# Nanobody edits against neutrophil activating peptide 2

The target is a variant of human neutrophil activating peptide 2.

Target sequence: DSDLYAELRCLCIKTTSGIHPKNIQSLEVIGKGTHCNQVEVIATLKDGRKICLDPDAPRIKKIVQKKLAGDESAD

Starting nanobody, numbered sequentially rather than by an antibody scheme: QVQLVESGGGLVQPGGSLRLSCAASGFTFSSSAMAWFRQAPGKEREGVSWLSADGSTTTYVDSVKDRFTISRHNANNTVYLQMNMLKPEDTAIYYCAAADSDYGVKYESSFAYWGQGTQVTVSS

Here is the predicted structure of the unmutated complex.
């Protein structure tokens, strides 16, 4: 009933947990905000596509932790 | 070859209704999210409505919420936009777009295939 404040829609259409980490070029984690009351995890694939990942799936949490902690590099 | 063909546009008075159709071919329609975008003269193209492949998730930009309804009929490879209570500010070219998958973002960049557009004019 309070969704009127979040009328600006979340960015993701639907989410998936079925992704190979080797296909991921980069990840974005977008926290909750006025436009979306859910955390969103968006992968940019090596072919340029953007795919939304389920932030609550244990497999996705591991991939995010690994990519953000292990794959961070200098410019 | 992928084709998206919009139809149903036209001239309508404020408060009127139109139903847009988008016939799709050349890809697996039932596995693709579909969307309608629009571009008014002199404006950037903006998203209007999005629909998941199985029809279970629909989203609308705030300015059309409760007036527009997106739907799909997978047996006919067609997506629709029912537009009610039309206003002059709804005047635009309306484009049908299809994503490569059901899991993309709502930005134009997630939509690989586009129709040529159909003009909707709401006269004052």
């Amino acid at each position: 009933d309070s969704d009127l404040y979040a009328e600006l829609r979340c960015l993701c259409i639907k989410t998936t947990s079925g992704i190979h980490p080797k296909n991921i070029q980069s990840l974005e984690v977008i926290g909750k905000g006025t436009h979306c009351n859910q955390v969103e995890v968006i992968a940019t694939l090596k072919d340029g596509r953007k795919i939304c990942l389920d932030p609550d799936a244990p497999r996705i949490k591991k991939i995010v932790q690994k990519k953000l902690a292990g794959d961070e590099s200098a410019d | 070859q992928v084709q998206l063909v919009e139809s149903g546009g036209g001239l309508v008075q404020p408060g009127g209704s139109l139903r847009l159709s988008c016939a799709a071919s050349g890809f697996t329609f039932s596995s693709s999210a579909m969307a309608w975008f629009r571009q008014a003269p002199g404006k950037e193209r903006e998203g209007v409505s999005w629909l998941s492949a199985d029809g279970s998730t629909t989203t609308y930009v705030d300015s059309v919420k409760d007036r527009f309804t997106i739907s799909r009929h997978n047996a006919n490879n067609t997506v629709y936009l029912q537009m009610n209570m039309l206003k002059p500010e709804d005047t635009a070219i309306y484009y049908c777009a299809a994503a490569d998958s059901d899991y993309g973002v709502k930005y134009e960049s997630s939509f690989a295939y586009w129709g040529q557009g159909t003009q909707v004019t709401v006269s004052s």

All structures and changes in binding described here are computed, not measured.

## 1. S52D and V105Y

With S52D in CDR2 and V105Y in CDR3, predicted binding is weaker than for the starting design, which stays the parent. The binder's Ser52 originally grazes target Lys14, and its Val105 rests against target Ile42 and Lys50. The variant cannot be placed with confidence, so its new contacts are unknown and neither edit can be singled out.

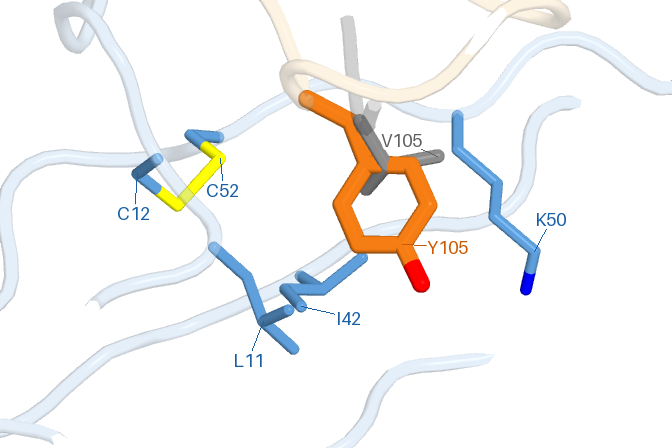
V105Y near target Leu11, Cys12, Ile42, Lys50 and Cys52, with the old side chain gray, the new one orange and the target's residues blue. Each close-up shows one of several predicted models, with close polar atoms joined by dashes; the discussion ignores those that don't recur across predictions.

## 2. A33L and V105Y

Pairing A33L in CDR1 with V105Y lowers predicted affinity, and the parent is kept. The binder's small Ala33 lies against target Ile13, so both edits add bulk where side chains already meet the target. Crowding is possible, but there is no reliable pose to show it.

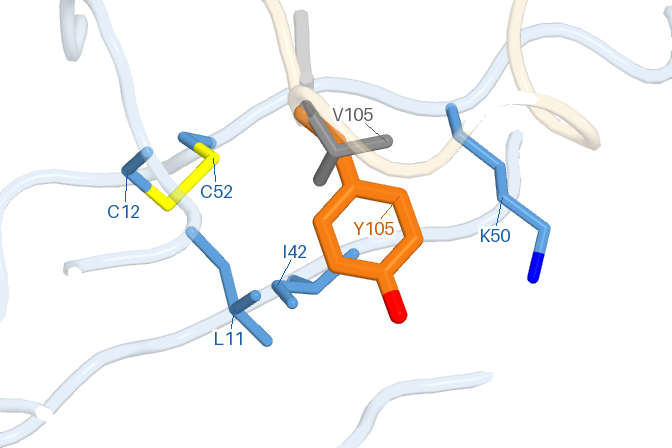
V105Y with target Leu11, Cys12, Ile42, Lys50 and Cys52.

## 3. S52D and A99E

The variant carrying S52D and the CDR3 edit A99E is expected to be a weaker binder and is dropped. Both edits add negative charge, one beside target Lys14 and the other at the binder's Ala99, which has no lasting contact with the target. The binding mode becomes uncertain, and the old contacts do not explain why.

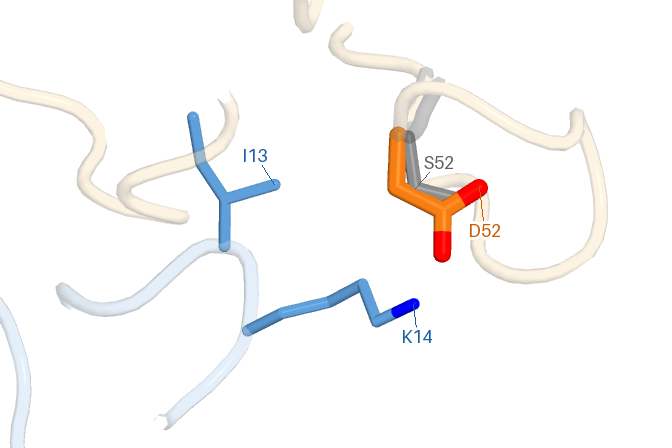
S52D near target Ile13 and Lys14, with the variant laid onto the earlier design's pose.

## 4. S52D and A53S

The neighbouring CDR2 edits S52D and A53S give stronger predicted binding, and this variant becomes the parent. Where the binder's Ser52 only brushed target Lys14, Asp52 lies against it and forms a salt bridge. A carboxylate suits this positively charged side chain, which the binder's Asp54 and Asp102 already engage in the starting design.

Position 53 makes no steady contact as either alanine or serine. The salt bridge is the visible gain, but S52D also appears in two variants with weaker predicted binding, so its partner edit seems to matter.

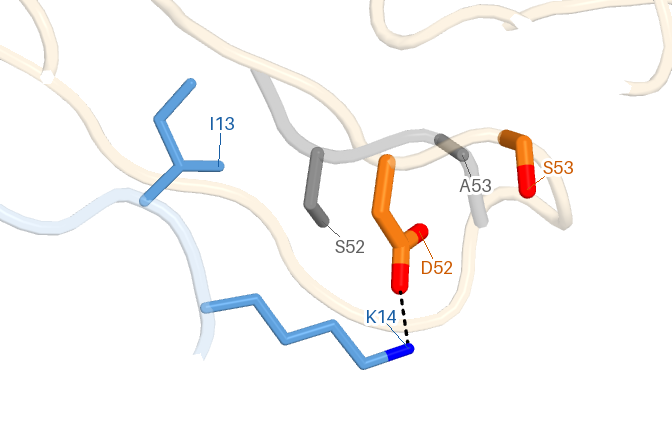
S52D and A53S with target Ile13 and Lys14.

## 5. S56G and G104W

Predicted affinity is far lower with S56G in CDR2 and G104W in CDR3, and neither is kept. The binder's Ser56 only skims target Lys14, whereas Gly104 forms a backbone-to-backbone hydrogen bond with target Ile13. Such close approach of main chains may leave little room for tryptophan. The variant has no dependable pose, however, and the added flexibility at 56 could also contribute.

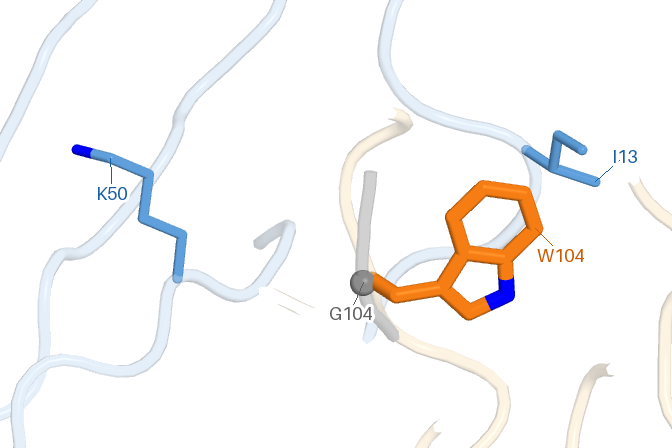
G104W with target Ile13 and Lys50.

## 6. Y103W and G104Y

The CDR3 edits Y103W and G104Y make predicted binding much weaker, so the parent stands. Its Tyr103 lies along target Lys14, Thr15 and Thr16 and hydrogen bonds, backbone to backbone, with target Cys52. Together with Gly104, it thus ties a target strand and a target loop to CDR3. The variant is not confidently placed, and larger rings at both positions plausibly disturb this pairing.

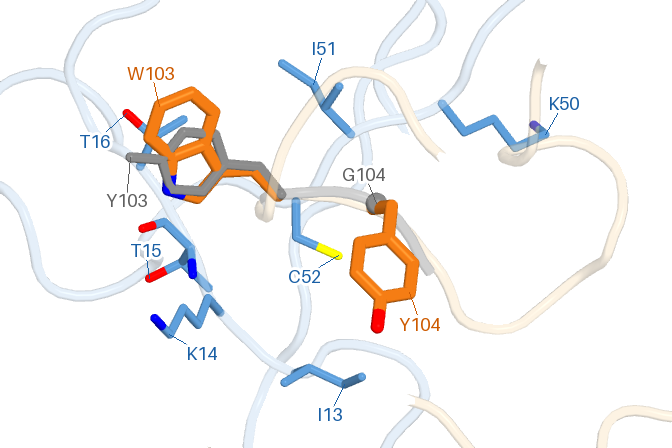
Y103W and G104Y among target Ile13, Lys14, Thr15, Thr16, Lys50, Ile51 and Cys52.

## 7. V105M and Y107W

With V105M and Y107W in CDR3, the nanobody is expected to be a weaker binder, and both edits are discarded. In the parent, Val105 touches target Ile42 and Tyr107 leans on target Leu11. Methionine and tryptophan preserve the nonpolar character of these contacts, yet no clear pose emerges. This suggests that greater hydrophobic bulk is not enough here.

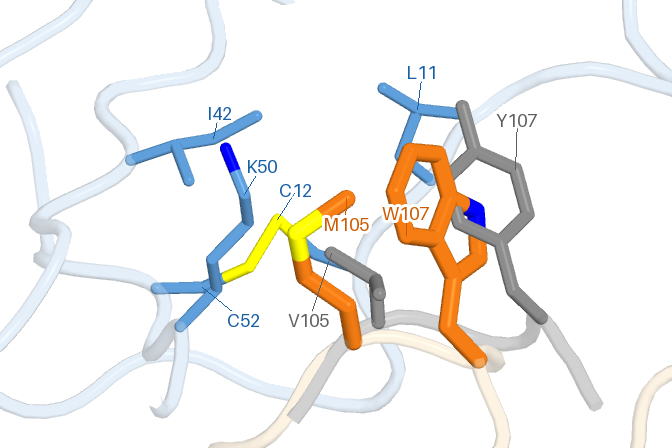
V105M and Y107W beside target Leu11, Cys12, Ile42, Lys50 and Cys52.

## 8. T57V and S110N

T57V in CDR2 and S110N in CDR3 raise predicted affinity, and both pass into the new parent. The binder's Thr57 lightly touches target Ile13 and Lys14, while Val57 grazes only Ile13. Exchanging a hydroxyl for a methyl keeps the branched shape and may better suit that nonpolar neighbour. Asn110 also just reaches Ile13, where Ser110 had no steady contact. These faint contacts do not fully explain the result, and neither edit is tested alone.

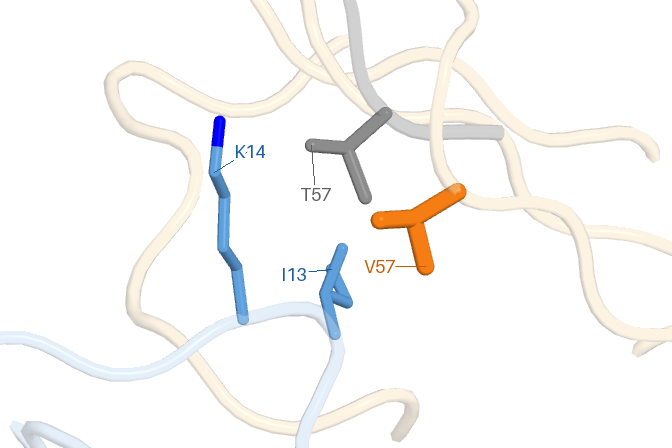
T57V next to target Ile13 and Lys14.

## 9. V105Y and Y107G

Combining V105Y with Y107G gives much weaker predicted binding, and the parent is retained. Its Val105 now sits against target Leu11 and Ile42, and its Tyr107 also covers Leu11. The edits add a ring at one position and remove the whole side chain at the other, changing both nonpolar contacts at once. With the variant's placement uncertain, there is no evidence that the new ring replaces the lost one.

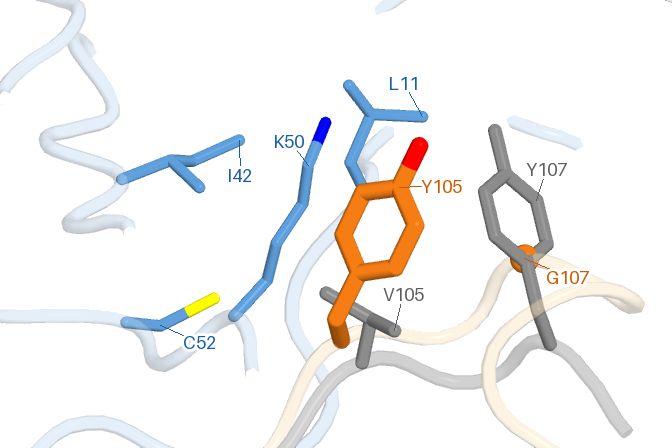
V105Y and Y107G with target Leu11, Ile42, Lys50 and Cys52.

## 10. Y103R, G104P and F111L

Three CDR3 edits, Y103R, G104P and F111L, yield far lower predicted affinity and are not carried forward. The binder's Phe111 has only marginal contact with target Ile13, but Tyr103 and Gly104 supply backbone bonds to target Cys52 and Ile13. Proline restricts the main chain and lacks an amide hydrogen, while arginine brings positive charge near target Lys14. Either could be harmful, although no trustworthy pose is available to distinguish them.

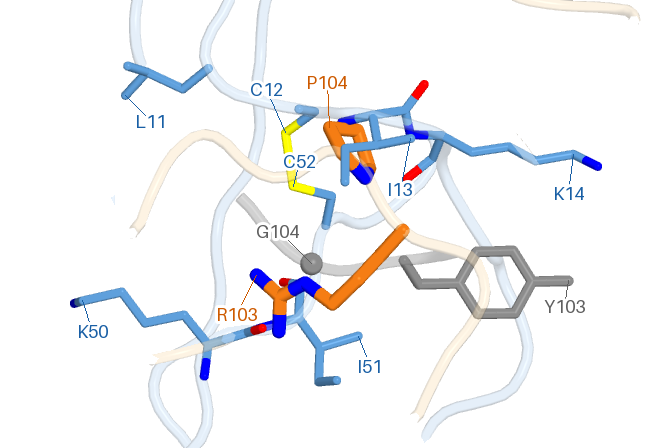
Y103R and G104P, with the variant laid onto the earlier design's pose, near target Leu11, Cys12, Ile13, Lys14, Lys50, Ile51 and Cys52.

## 11. A33S, D52E and F111P

The design with A33S, D52E and F111P is expected to be a much weaker binder, leaving the parent in place. The parent's Ala33 and Phe111 both skim target Ile13, and its Asp52 pairs with target Lys14. Glutamate keeps the charge but lengthens the side chain, serine adds polarity beside Ile13, and proline may reshape CDR3. The variant's pose is unresolved, so the cause remains open.

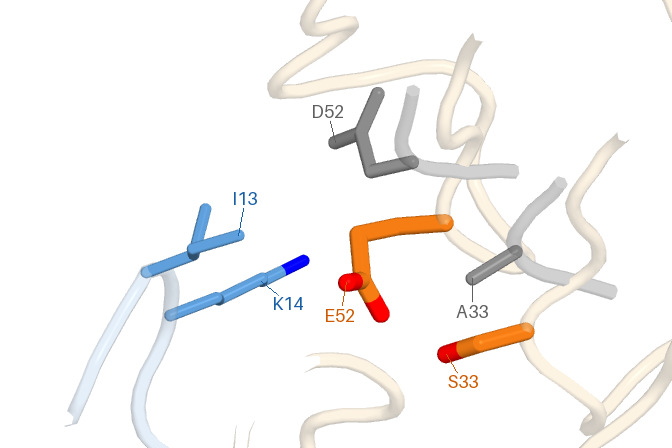
D52E and A33S near target Ile13 and Lys14.

## 12. A99E and V105Y

Predicted binding is weaker with A99E and V105Y together, and the parent is unchanged. This time the variant takes a defined, shifted pose. The binder's Tyr105 keeps valine's contacts with target Leu11 and Ile42 and extends to Lys50 and Cys52. Glu99, like alanine, has no steady target contact.

Elsewhere, the binder's Thr59 meets target Ile13, Asp100 forms a salt bridge with target Arg49, and Tyr103 also reaches Arg49. In exchange, Tyr103 leaves target Lys14 and Thr15, and Asp102 loses its backbone hydrogen bond to Lys14. The losses along this target loop may outweigh the gains.

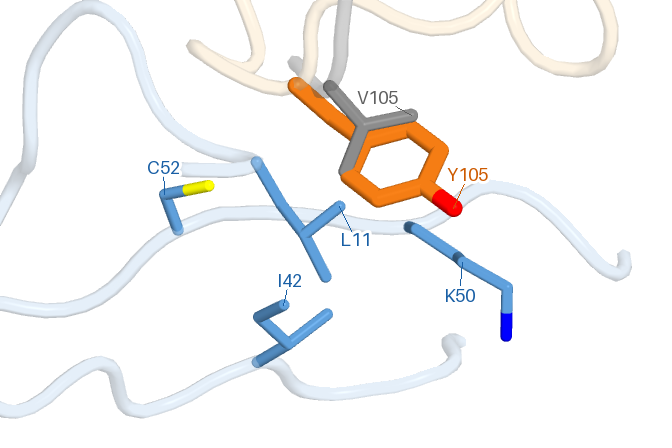
V105Y among target Leu11, Ile42, Lys50 and Cys52.

## 13. G104A, K106G and N110S

The CDR3 edits G104A, K106G and N110S sharply lower predicted affinity and are set aside. The parent's Lys106 runs along target Cys10, Leu11, Cys12 and Ile13, hydrogen bonds to the Cys10 backbone, and pairs its own backbone with that of Leu11. Glycine removes this long side chain and loosens the loop. The variant also adds a methyl at Gly104 and shortens Asn110, both beside target Ile13. No convincing pose remains, and the loss of Lys106 is a plausible but untested main cause.

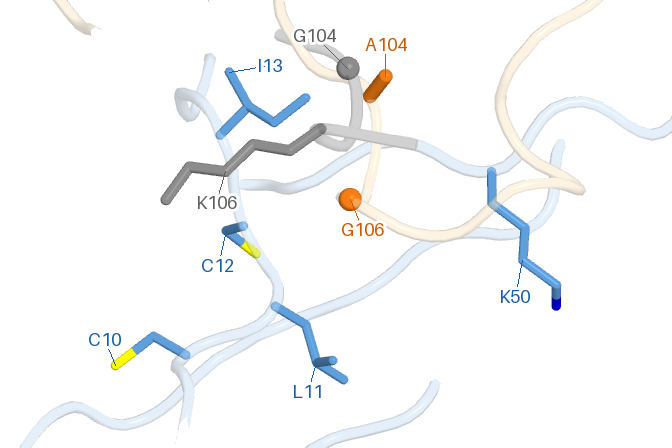
K106G and G104A with target Cys10, Leu11, Cys12, Ile13 and Lys50.

## 14. D52S, V57T and N110D

With D52S, V57T and N110D, predicted binding is far weaker, and the parent is kept. The first two edits restore starting residues, removing the binder's Asp52 salt bridge to target Lys14 and returning a hydroxyl near target Ile13. The third puts a charge where Asn110 brushes Ile13. The variant cannot be reliably positioned. The result is consistent with a preference for acid near Lys14 and uncharged groups near Ile13, without isolating either.

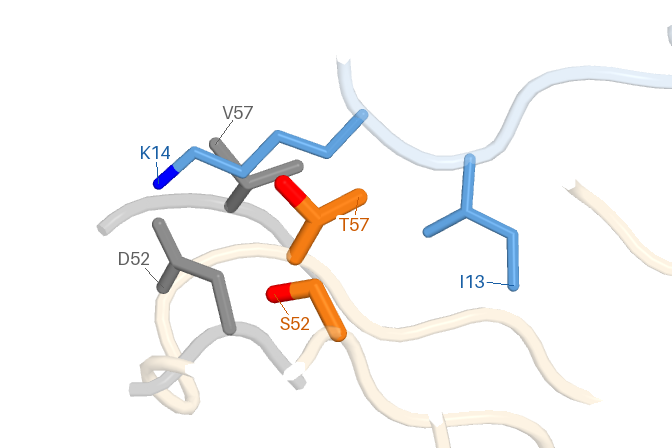
D52S and V57T beside target Ile13 and Lys14.

## 15. A99E, V105Y and Y107G

Together, A99E, V105Y and Y107G give higher predicted affinity, and all three enter the parent. The binder's Tyr105 spans target Leu11, Ile42, Lys50 and Cys52, where valine reached only the first two. Gly107 gives up tyrosine's contact with Leu11, and Glu99 makes no steady contact.

The pose shifts, bringing the binder's Val57 against target Ile13, Tyr103 against target Leu45, and Asp100 into a salt bridge with target Arg49. Tyr103 and Asp102 no longer lie against target Lys14, and Asp102 loses its backbone bond there while keeping the salt bridge.

Trials 9 and 12 share this trial's parent and show that the edits depend on context. Relative to trial 12, the only addition is Y107G, so removing that ring helps here, perhaps by letting the loop settle around Tyr105. Relative to trial 9, the only addition is A99E, whose benefit its contacts do not explain. It may act on the shape of CDR3.

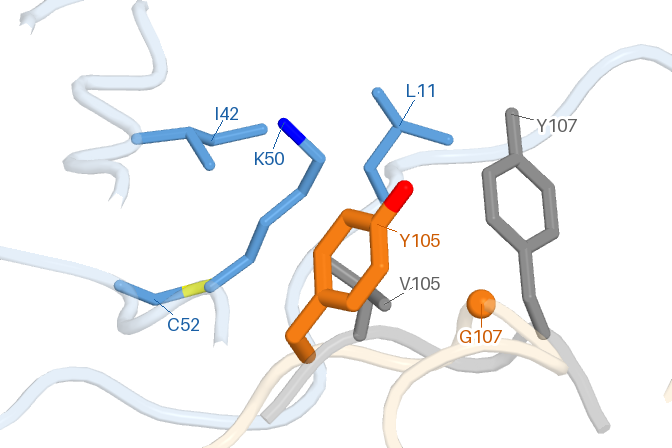
V105Y and Y107G near target Leu11, Ile42, Lys50 and Cys52.

## 16. T58V and D102E

T58V in CDR2 and D102E in CDR3 produce a variant expected to be a weaker binder, so neither is adopted. The binder's position 58 has no steady target contact before or after. Glu102 retains the salt bridge to target Lys14 and also rests against that residue. These contacts do not account for the decline, which could come from either edit.

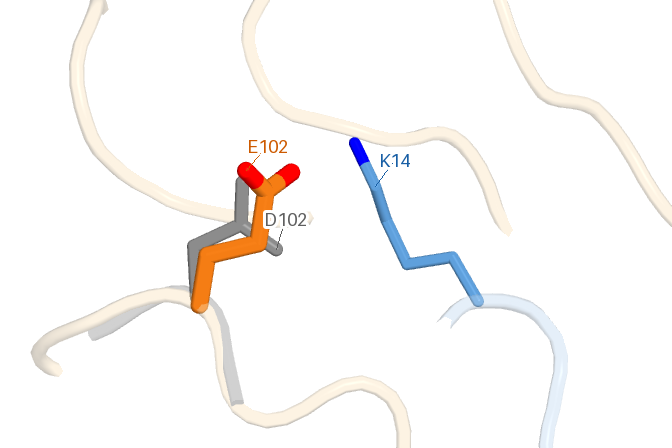
D102E with target Lys14.

## The best design and what the target favors

The best design overall is the variant from trial 15, carrying S52D, A53S, T57V, A99E, V105Y, Y107G and S110N. Its predicted binding is much stronger than that of the starting design, and its modelled interface is moderately confident.

Final sequence: QVQLVESGGGLVQPGGSLRLSCAASGFTFSSSAMAWFRQAPGKEREGVSWLDSDGSVTTYVDSVKDRFTISRHNANNTVYLQMNMLKPEDTAIYYCAAEDSDYGYKGESNFAYWGQGTQVTVSS

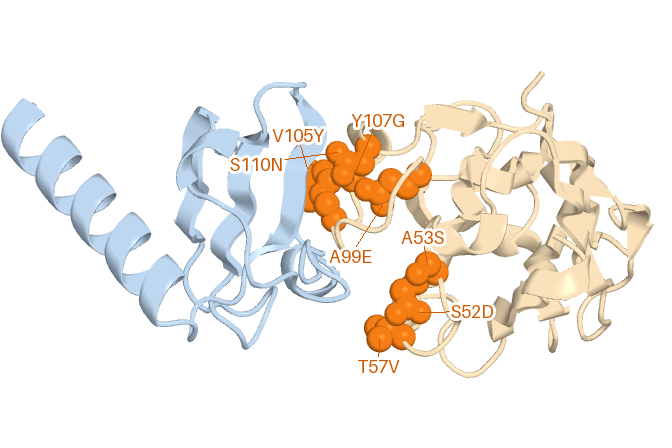
The whole final complex, with the target pale blue, the binder pale orange and the side chains that differ from the start as orange spheres.

The predictions favor a binder whose CDR3 positions 103 to 106 pair with the target's backbone. Tyr103 bonds to target Cys52 while its ring meets Leu45, Arg49 and Ile51. Gly104 bonds to target Ile13, and the long Lys106 follows the target loop from Cys10 to Ile13. Tyrosine at 105 covers target Leu11, Ile42, Lys50 and Cys52, but is favored only in combination with Glu99 and Gly107.

Around this core, the models favor acidic residues facing the target's positive charges: Asp52 and Asp102 at Lys14, and Asp100 at Arg49. Target Ile13 takes uncharged, largely nonpolar cover from the binder's Trp50, Val57 and Thr59. The binder's Asn110 adds a neutral hydrogen bond to the backbone of target Lys50.

The predictions argue most strongly against replacing Gly104, since every variant that does so has far lower predicted affinity, although each carries other edits too. With the same caveat, they disfavor replacing Tyr103, removing the Lys106 side chain, putting proline in CDR3, and lengthening Asp52 or Asp102 to glutamate.